# Minibinder variants against Pput_4400

The target is the UPF0102 protein Pput_4400 from Pseudomonas putida.

Target sequence: MAAASPTRAGQAAETQALEYLQGQGLQLLARNWRCKGGELDLVMLDADTVVFVEVRYRLHAGFGGALDSIDGRKQKRLVLAASLFLQKEAHWGNHPCRFDVVALQGSHHAGRPLQWLKNAFEC

Starting binder sequence: NNKKYFSADAFIFLGNFWSVKRELDKEMDVELEKAKGDKKAEAKVIEDYLDKLVAKFDRMYDGYLEFMRRKRAQ

The two are predicted to dock like this:
């Protein structure tokens, strides 16, 4: 039970990110999609575009810490997971795609600061 | 406007990777049949396949990024 506190915070942050994006008109396609070598936090549909969303939660708000560029190793894992997702979900394979970051900082309460960075990196 | 998505080069990269994965899948199927009935051997085959898949993706993606870096610098 005590060991679930960081996991509970991460789940709350991910849920808040999902609710925010849905409020912006995006549709959920998949959540916590896993494969060998990678994981996708949220896969959303923004009109005709498949959006792979990485959710970041930081207890301490470093200026741009949560919005720092995704390092190369993490980028490889995300692109690998996205490529496998598109293979398995073939009708999405011809759609435009992008990678976004949603960063949440501070407490787990509703209304915590949220920043949405579209096109966090280019493939 | 029209560059917030995977580029044409990215789609080509994906198709190339999917072709490589398809060949690895065939190799794994052959090795799994040879290991049929031996759970340790089957697990080894799957582990080797997954290691190869990730390694090939990483190598291909590194090459793709270098290609794109040179192209964008022009």
């Amino acid at each position: 039970m005590a060991a679930a506190s960081p996991t509970r915070a991460g789940q709350a942050a991910e849920t808040q990110a999902l609710e925010y994006l849905q409020g912006q008109g995006l549709q959920l396609l998949a959540r916590n999609w896993r494969c060998k070598g990678g994981e996708l936090d949220l896969v959303m549909l923004d009109a005709d575009t498949v959006v792979f969303v990485e959710v970041r939660y930081r207890l301490h708000a470093g200026f741009g810490g949560a919005l720092d560029s995704i390092d190369g190793r993490k980028q490889k894992r995300l692109v690998l997971a996205a490529s496998l997702f598109l293979q398995k979900e073939a009708h999405w394979g011809n759609h435009p795609c992008r990678f976004d970051v949603v960063a949440l900082q501070g407490s787990h309460h509703a209304g915590r600061p949220l920043q949405w960075l579209k096109n966090a990196f280019e493939c | 406007n029209n560059k917030k998505y995977f580029s044409a080069d990215a789609f080509i990269f994906l198709g190339n990777f999917w072709s490589v994965k398809r060949e690895l899948d065939k190799e794994m199927d052959v090795e799994l049949e040879k290991a049929k009935g031996d759970k340790k051997a089957e697990a080894k085959v799957i582990e080797d396949y997954l290691d190869k898949l990730v390694a090939k993706f990483d190598r291909m993606y590194d090459g793709y990024l270098e290609f794109m870096r040179r192209k964008r610098a022009q």

All structures here are computed, and every effect on binding reflects a calculated interface score rather than an experiment.

## The binder's two helices

The first variant mutates binder tryptophan 18 to threonine, and it underperforms the starting design by a wide margin in silico. Trp18, in the first helix, lies against target Leu86 and Gln87 and hydrogen-bonds to the backbone of target Ser83. With threonine, the binder cannot be placed reliably. A small, polar side chain probably covers too little of this surface, so Trp18 stays.

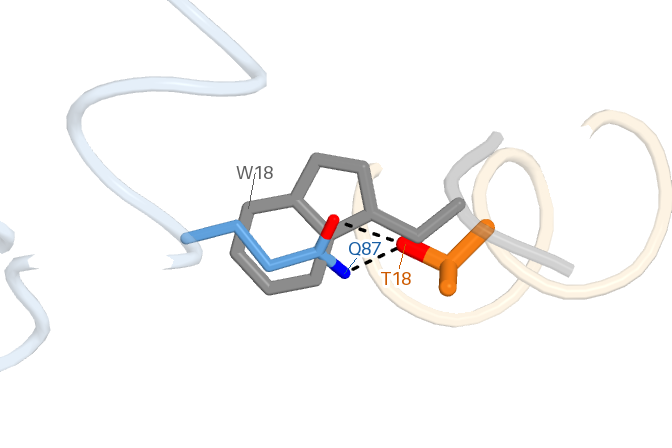
Tryptophan 18 to threonine near target Gln87, with the old binder laid onto the new pose, the old side chain gray, the new one orange and target residues blue. These views use one predicted model apiece and draw its polar contacts as dashes; the discussion ignores those that don't recur across predictions.

Mutating leucine 50 to glutamate, in the second helix, is predicted to be beneficial. Leu50 simply rests against target Lys36, whereas glutamate keeps that contact and adds a salt bridge. Pairing with the lysine's positive charge is the likely advantage. This variant becomes the current lead.

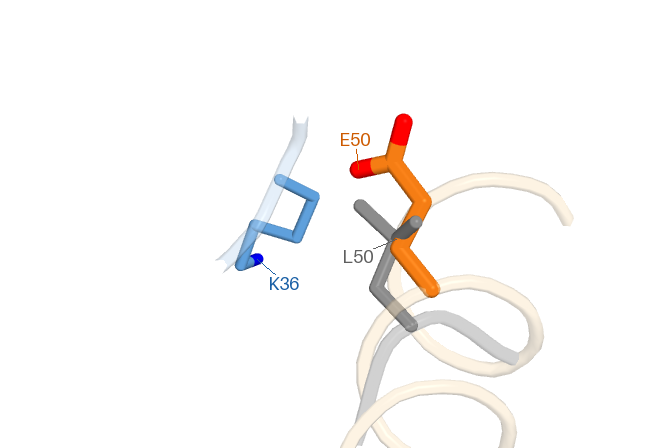
Leucine 50 to glutamate beside target Lys36.

Next, alanine 10 to valine is combined with phenylalanine 57 to methionine, and the modelled interface deteriorates sharply. In the current lead, Ala10 only grazes target Cys123, while Phe57 sits against Lys76, Val79 and Leu80 on a target helix. The variant has no dependable pose. Flexible methionine may replace the flat ring poorly, or valine may crowd its surroundings, but the two effects cannot be separated.

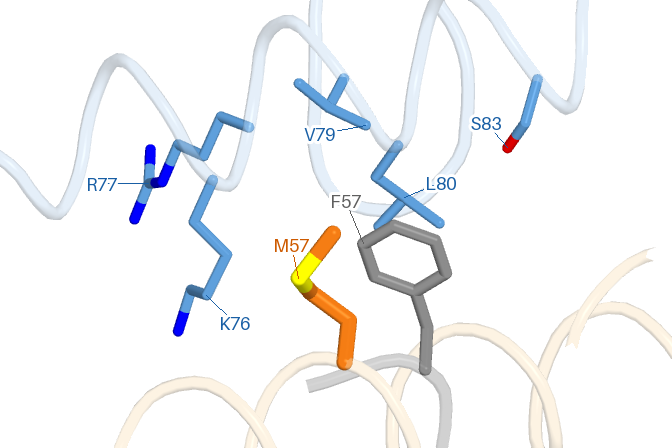
Phenylalanine 57 to methionine among target Lys76, Arg77, Val79, Leu80 and Ser83.

A variant with alanine 41 to lysine and glutamate 50 to leucine is inferior by the score. Position 41, in the second helix, has no lasting target contact with either side chain. Leu50 still touches target Lys36 but cannot form a salt bridge, and binder Glu47 makes one instead. The result agrees with the earlier preference for Glu50, although Lys41 may contribute.

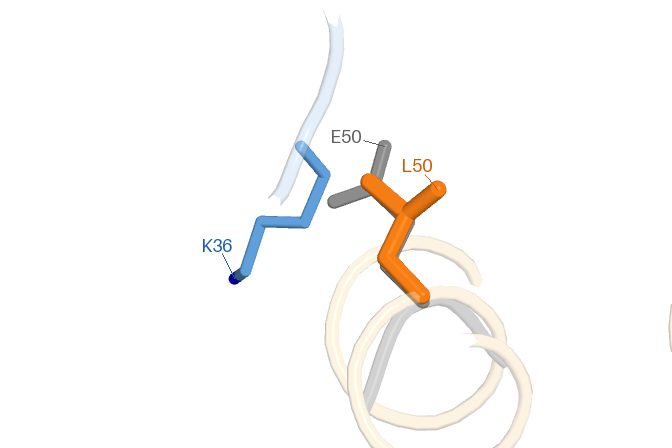
Glutamate 50 to leucine beside target Lys36.

## The N-terminal loop and the helical face

Phenylalanine 6 to tryptophan, in the binder's N-terminal loop, is predicted to be neutral. Phe6 contacts Cys97 on a target strand, and the larger ring also reaches target Leu86, Phe99 and Cys123. Binder Lys4 gains contacts too, including a salt bridge to target Asp48. These additions bring no clear advantage, and the current lead keeps Phe6.

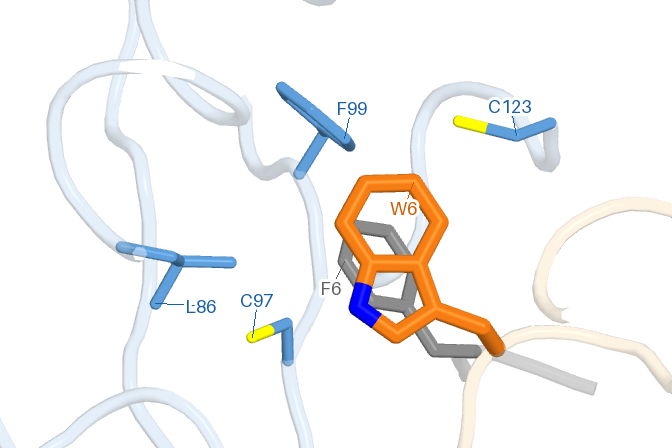
Phenylalanine 6 to tryptophan with target Leu86, Cys97, Phe99 and Cys123.

With leucine 14 to isoleucine and serine 19 to alanine, both in the first helix, the modelled interface improves. Ile14 touches target Ser83 more lightly than leucine does, and position 19 makes no steady contact before or after. Elsewhere, binder Phe6 gains a backbone-to-backbone hydrogen bond with target Cys97. Alanine's preference for helices may help, but the local contacts do not explain the gain. Both mutations join the current lead.

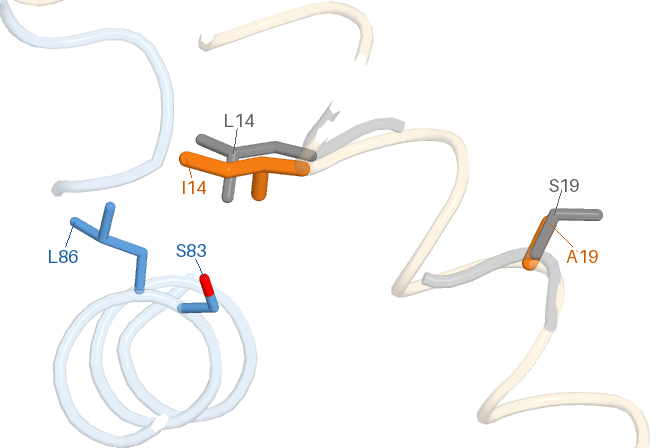
Leucine 14 to isoleucine and serine 19 to alanine, shown with target Ser83 and Leu86.

The variant carrying valine 54 to alanine is predicted to bind far more weakly. From the second helix, Val54 contacts both target Lys36 and Leu80, linking a target loop and helix. With alanine, no convincing bound arrangement emerges. Trimming the valine presumably leaves a gap in the nonpolar packing, and the mutation is dropped.

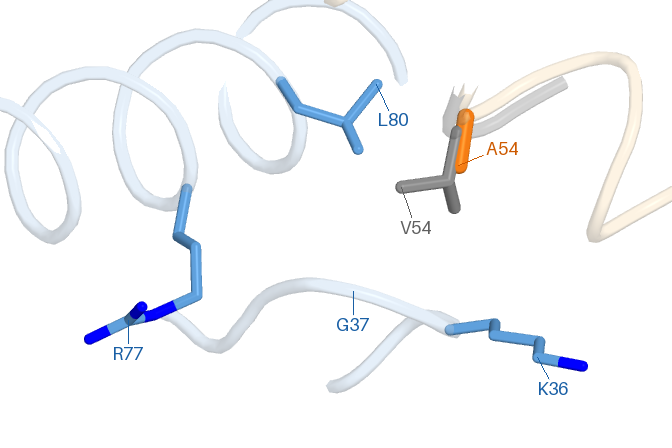
Valine 54 to alanine near target Lys36, Gly37, Arg77 and Leu80.

## The target's C-terminus and charged side chains

Pairing lysine 4 to glycine with leucine 65 to lysine gives a variant that outperforms the current lead in silico. In the loop, Lys4's backbone hydrogen bond to target Asn119 gives way to glancing contacts with target Arg98, Asn119, Phe121 and Glu122, and binder Tyr5 settles against Asn119. In the second helix, Leu65 has no regular partner, but Lys65 hydrogen-bonds to the backbone of target Glu122. A positive charge may suit the target's acidic end, and glycine may relax the loop. Neither is tested alone, and both are carried forward.

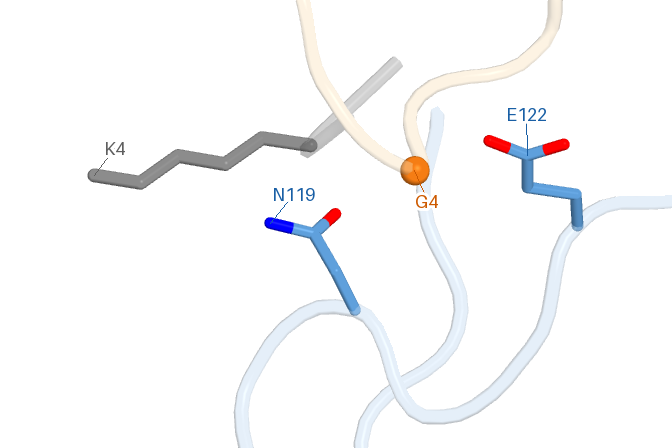
Lysine 4 to glycine near target Asn119 and Glu122, with the old binder laid onto the new pose.

Glutamate 50 to tyrosine together with tyrosine 64 to phenylalanine is predicted to be strongly deleterious. Either residue at position 50 touches target Lys36, whose salt bridge in the current lead comes from binder Asp51, though tyrosine removes a nearby negative charge. Phe64 stays against target Cys123 but lacks Tyr64's hydroxyl and loses the hydrogen bond to that backbone. Binder Tyr5 and Phe6 also shed contacts, while Lys3 and Phe11 gain some. The lost charge, the lost hydrogen bond or both could be responsible.

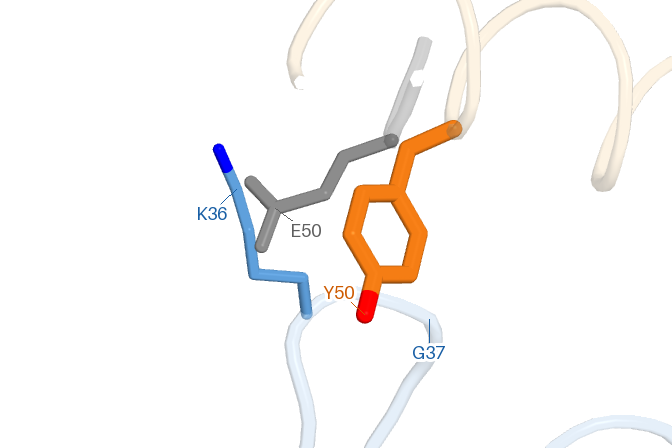
Glutamate 50 to tyrosine beside target Lys36 and Gly37.

The combination of tyrosine 5 to serine and aspartate 58 to glutamine is far inferior by the score. Tyr5 lies across target Pro96, Arg98 and Asn119. Ser5 keeps the Arg98 contact and hydrogen-bonds to the target backbone at Cys97, Phe99, Phe121 and Cys123. In the second helix, Asp58 touches target Lys76 and forms a salt bridge with Arg77, whereas uncharged Gln58 merely brushes Lys76. The new hydrogen bonds apparently cannot offset the loss of the salt bridge, the ring and some packing by binder Phe6 and Phe11.

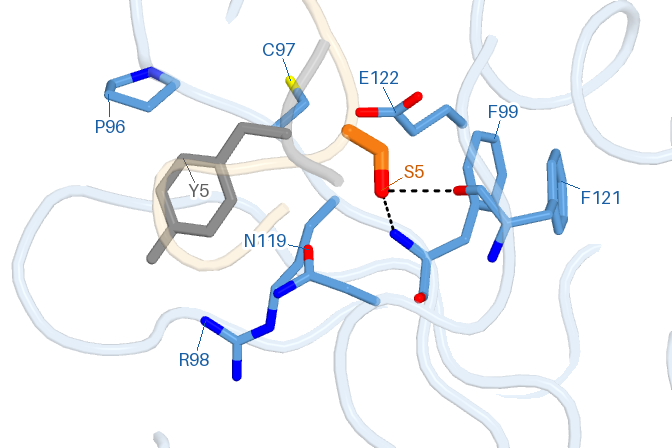
Tyrosine 5 to serine with target residues including Pro96, Cys97, Arg98, Phe99 and Phe121.

When tyrosine 5 to asparagine accompanies glutamate 50 to tyrosine, the variant underperforms in silico. Asn5 retains target Pro96 but lets go of Arg98 and Asn119, and Tyr50 still meets target Lys36. As with Ser5, binder Phe6 loses target Phe52 and Arg98, and binder Phe11 loses target Cys97. A small polar residue may suit this loop poorly, but the change at position 50 could also explain the decline.

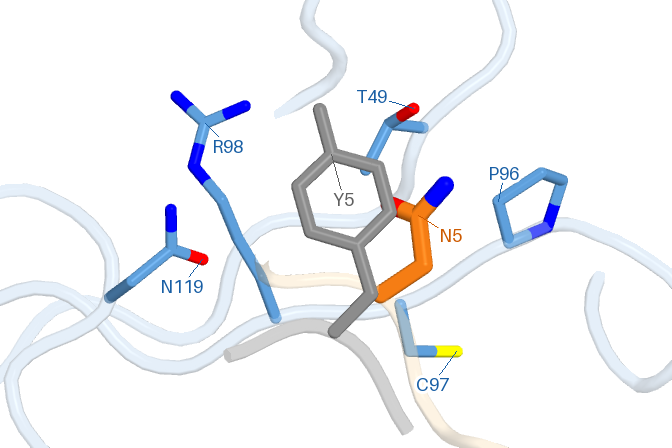
Tyrosine 5 to asparagine with target Thr49, Pro96, Cys97, Arg98 and Asn119.

## Aromatic positions across the interface

Tryptophan 18 to leucine leaves the modelled interface about as good as that of the current lead. Leu18 keeps the contact with target Gln87 but loses Leu86 and the hydrogen bond to Ser83. Set beside the threonine result, this suggests that the hydrogen bond is dispensable, provided the side chain is fairly large, nonpolar and comfortable in a helix. Trp18 is retained.

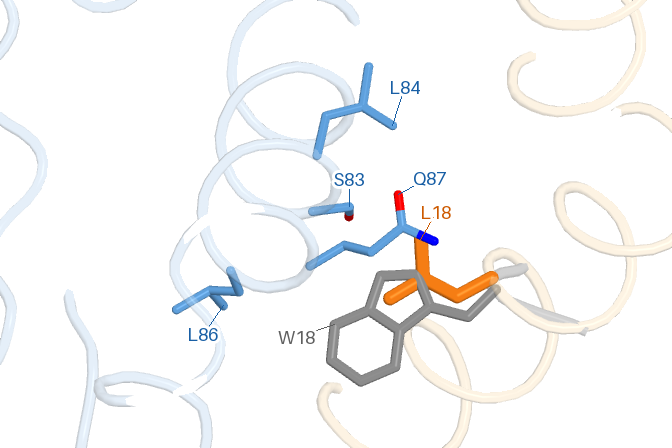
Tryptophan 18 to leucine beside target Ser83, Leu84, Leu86 and Gln87.

Glycine 4 to asparagine plus phenylalanine 11 to tyrosine is predicted to be neutral. Asn4, like glycine, only skims the target around Arg98 and Asn119. In the first helix, position 11 trades packing against target Cys97 for a hydrogen bond to the backbone of target His95, while binder Tyr5 and Ile14 lose contacts. Gains and losses may cancel, and neither mutation is kept.

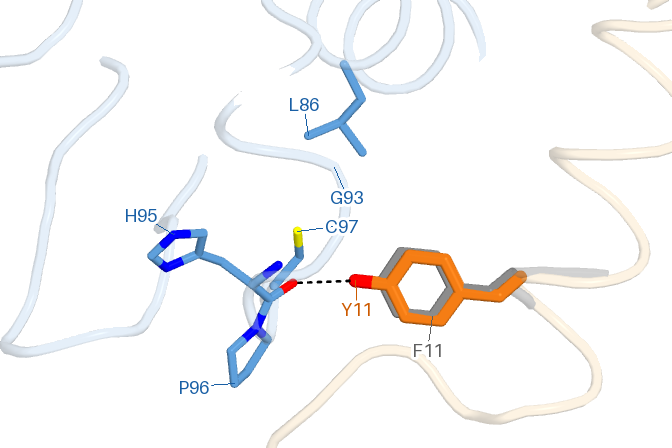
Phenylalanine 11 to tyrosine near target Leu86, Gly93, His95, Pro96 and Cys97.

With aspartate 58 to alanine and tyrosine 64 to leucine, the binder is predicted to bind much more weakly. Its placement is too uncertain for new contacts to be read. Alanine cannot reproduce Asp58's salt bridge to target Arg77, and a leucine side chain cannot hydrogen-bond to target Cys123. Every variant altering either position fares much worse, which suggests that they matter, although neither is ever mutated alone.

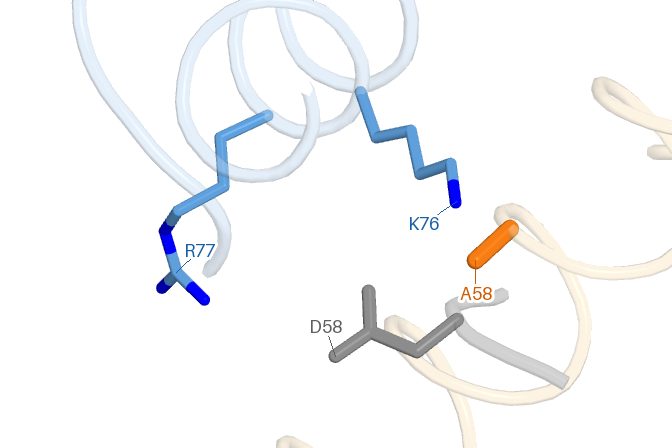
Aspartate 58 to alanine beside target Lys76 and Arg77.

The variant with tyrosine 5 to phenylalanine is roughly level with the current lead by the score. Without its hydroxyl, the ring leaves target Pro96, Arg98 and Asn119 for a more nonpolar site formed by target Val79, Ala82, Ser83, Cys97, Phe99 and Cys123. Binder Phe6 meanwhile loses its contact with target Phe52 and its backbone hydrogen bond with Cys97. The loop seems to have comparable alternative arrangements, and Tyr5 stays.

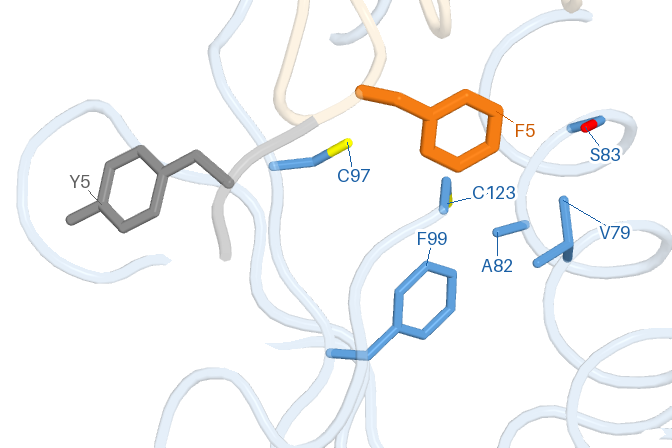
Tyrosine 5 to phenylalanine among target Val79, Ala82, Ser83, Cys97, Phe99 and Cys123, with the old binder laid onto the new pose.

## The whole interface

The best design carries lysine 4 to glycine, leucine 14 to isoleucine, serine 19 to alanine, leucine 50 to glutamate and leucine 65 to lysine. It is far superior to the starting design by the score, and its interface is predicted with confidence.

Final binder sequence: NNKGYFSADAFIFIGNFWAVKRELDKEMDVELEKAKGDKKAEAKVIEDYEDKLVAKFDRMYDGYKEFMRRKRAQ

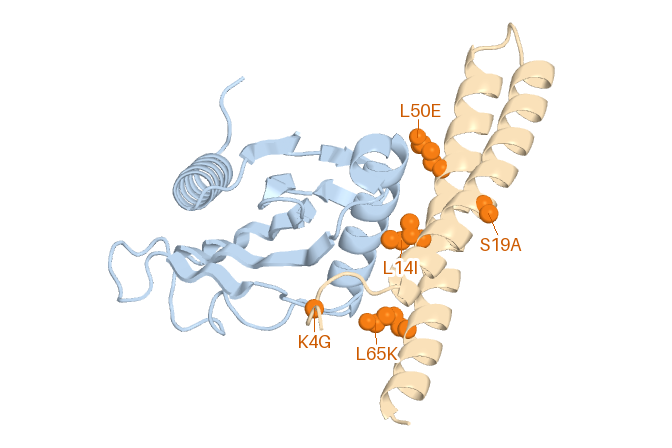
The final complex, with the target pale blue, the binder pale orange and side chains that differ from the start as orange spheres.

The predictions favor a binder that covers the target helix from Lys76 to Gln87 with substantial nonpolar side chains, here Phe17, Trp18, Val54, Phe57 and Tyr61. Single mutations give the clearest evidence: position 54 prefers valine to alanine, and position 18 accepts tryptophan or leucine but not threonine. In the binder's loop, aromatic residues at positions 5 and 6 appear suitable, with some freedom in the choice of ring.

Around this core, the predictions favor complementary polar groups: binder Glu50 and Asp51 near target Lys36, Asp58 opposite target Arg77, and the hydrogen-bond donors Tyr64 and Lys65 facing the target's C-terminal backbone. Of these, only Glu50 is supported by an isolated mutation. The changes to avoid, on this computed evidence, are shrinking the nonpolar core, removing the charge at position 50 or 58, and probably replacing Phe57 or Tyr64 or putting a small polar residue at position 5.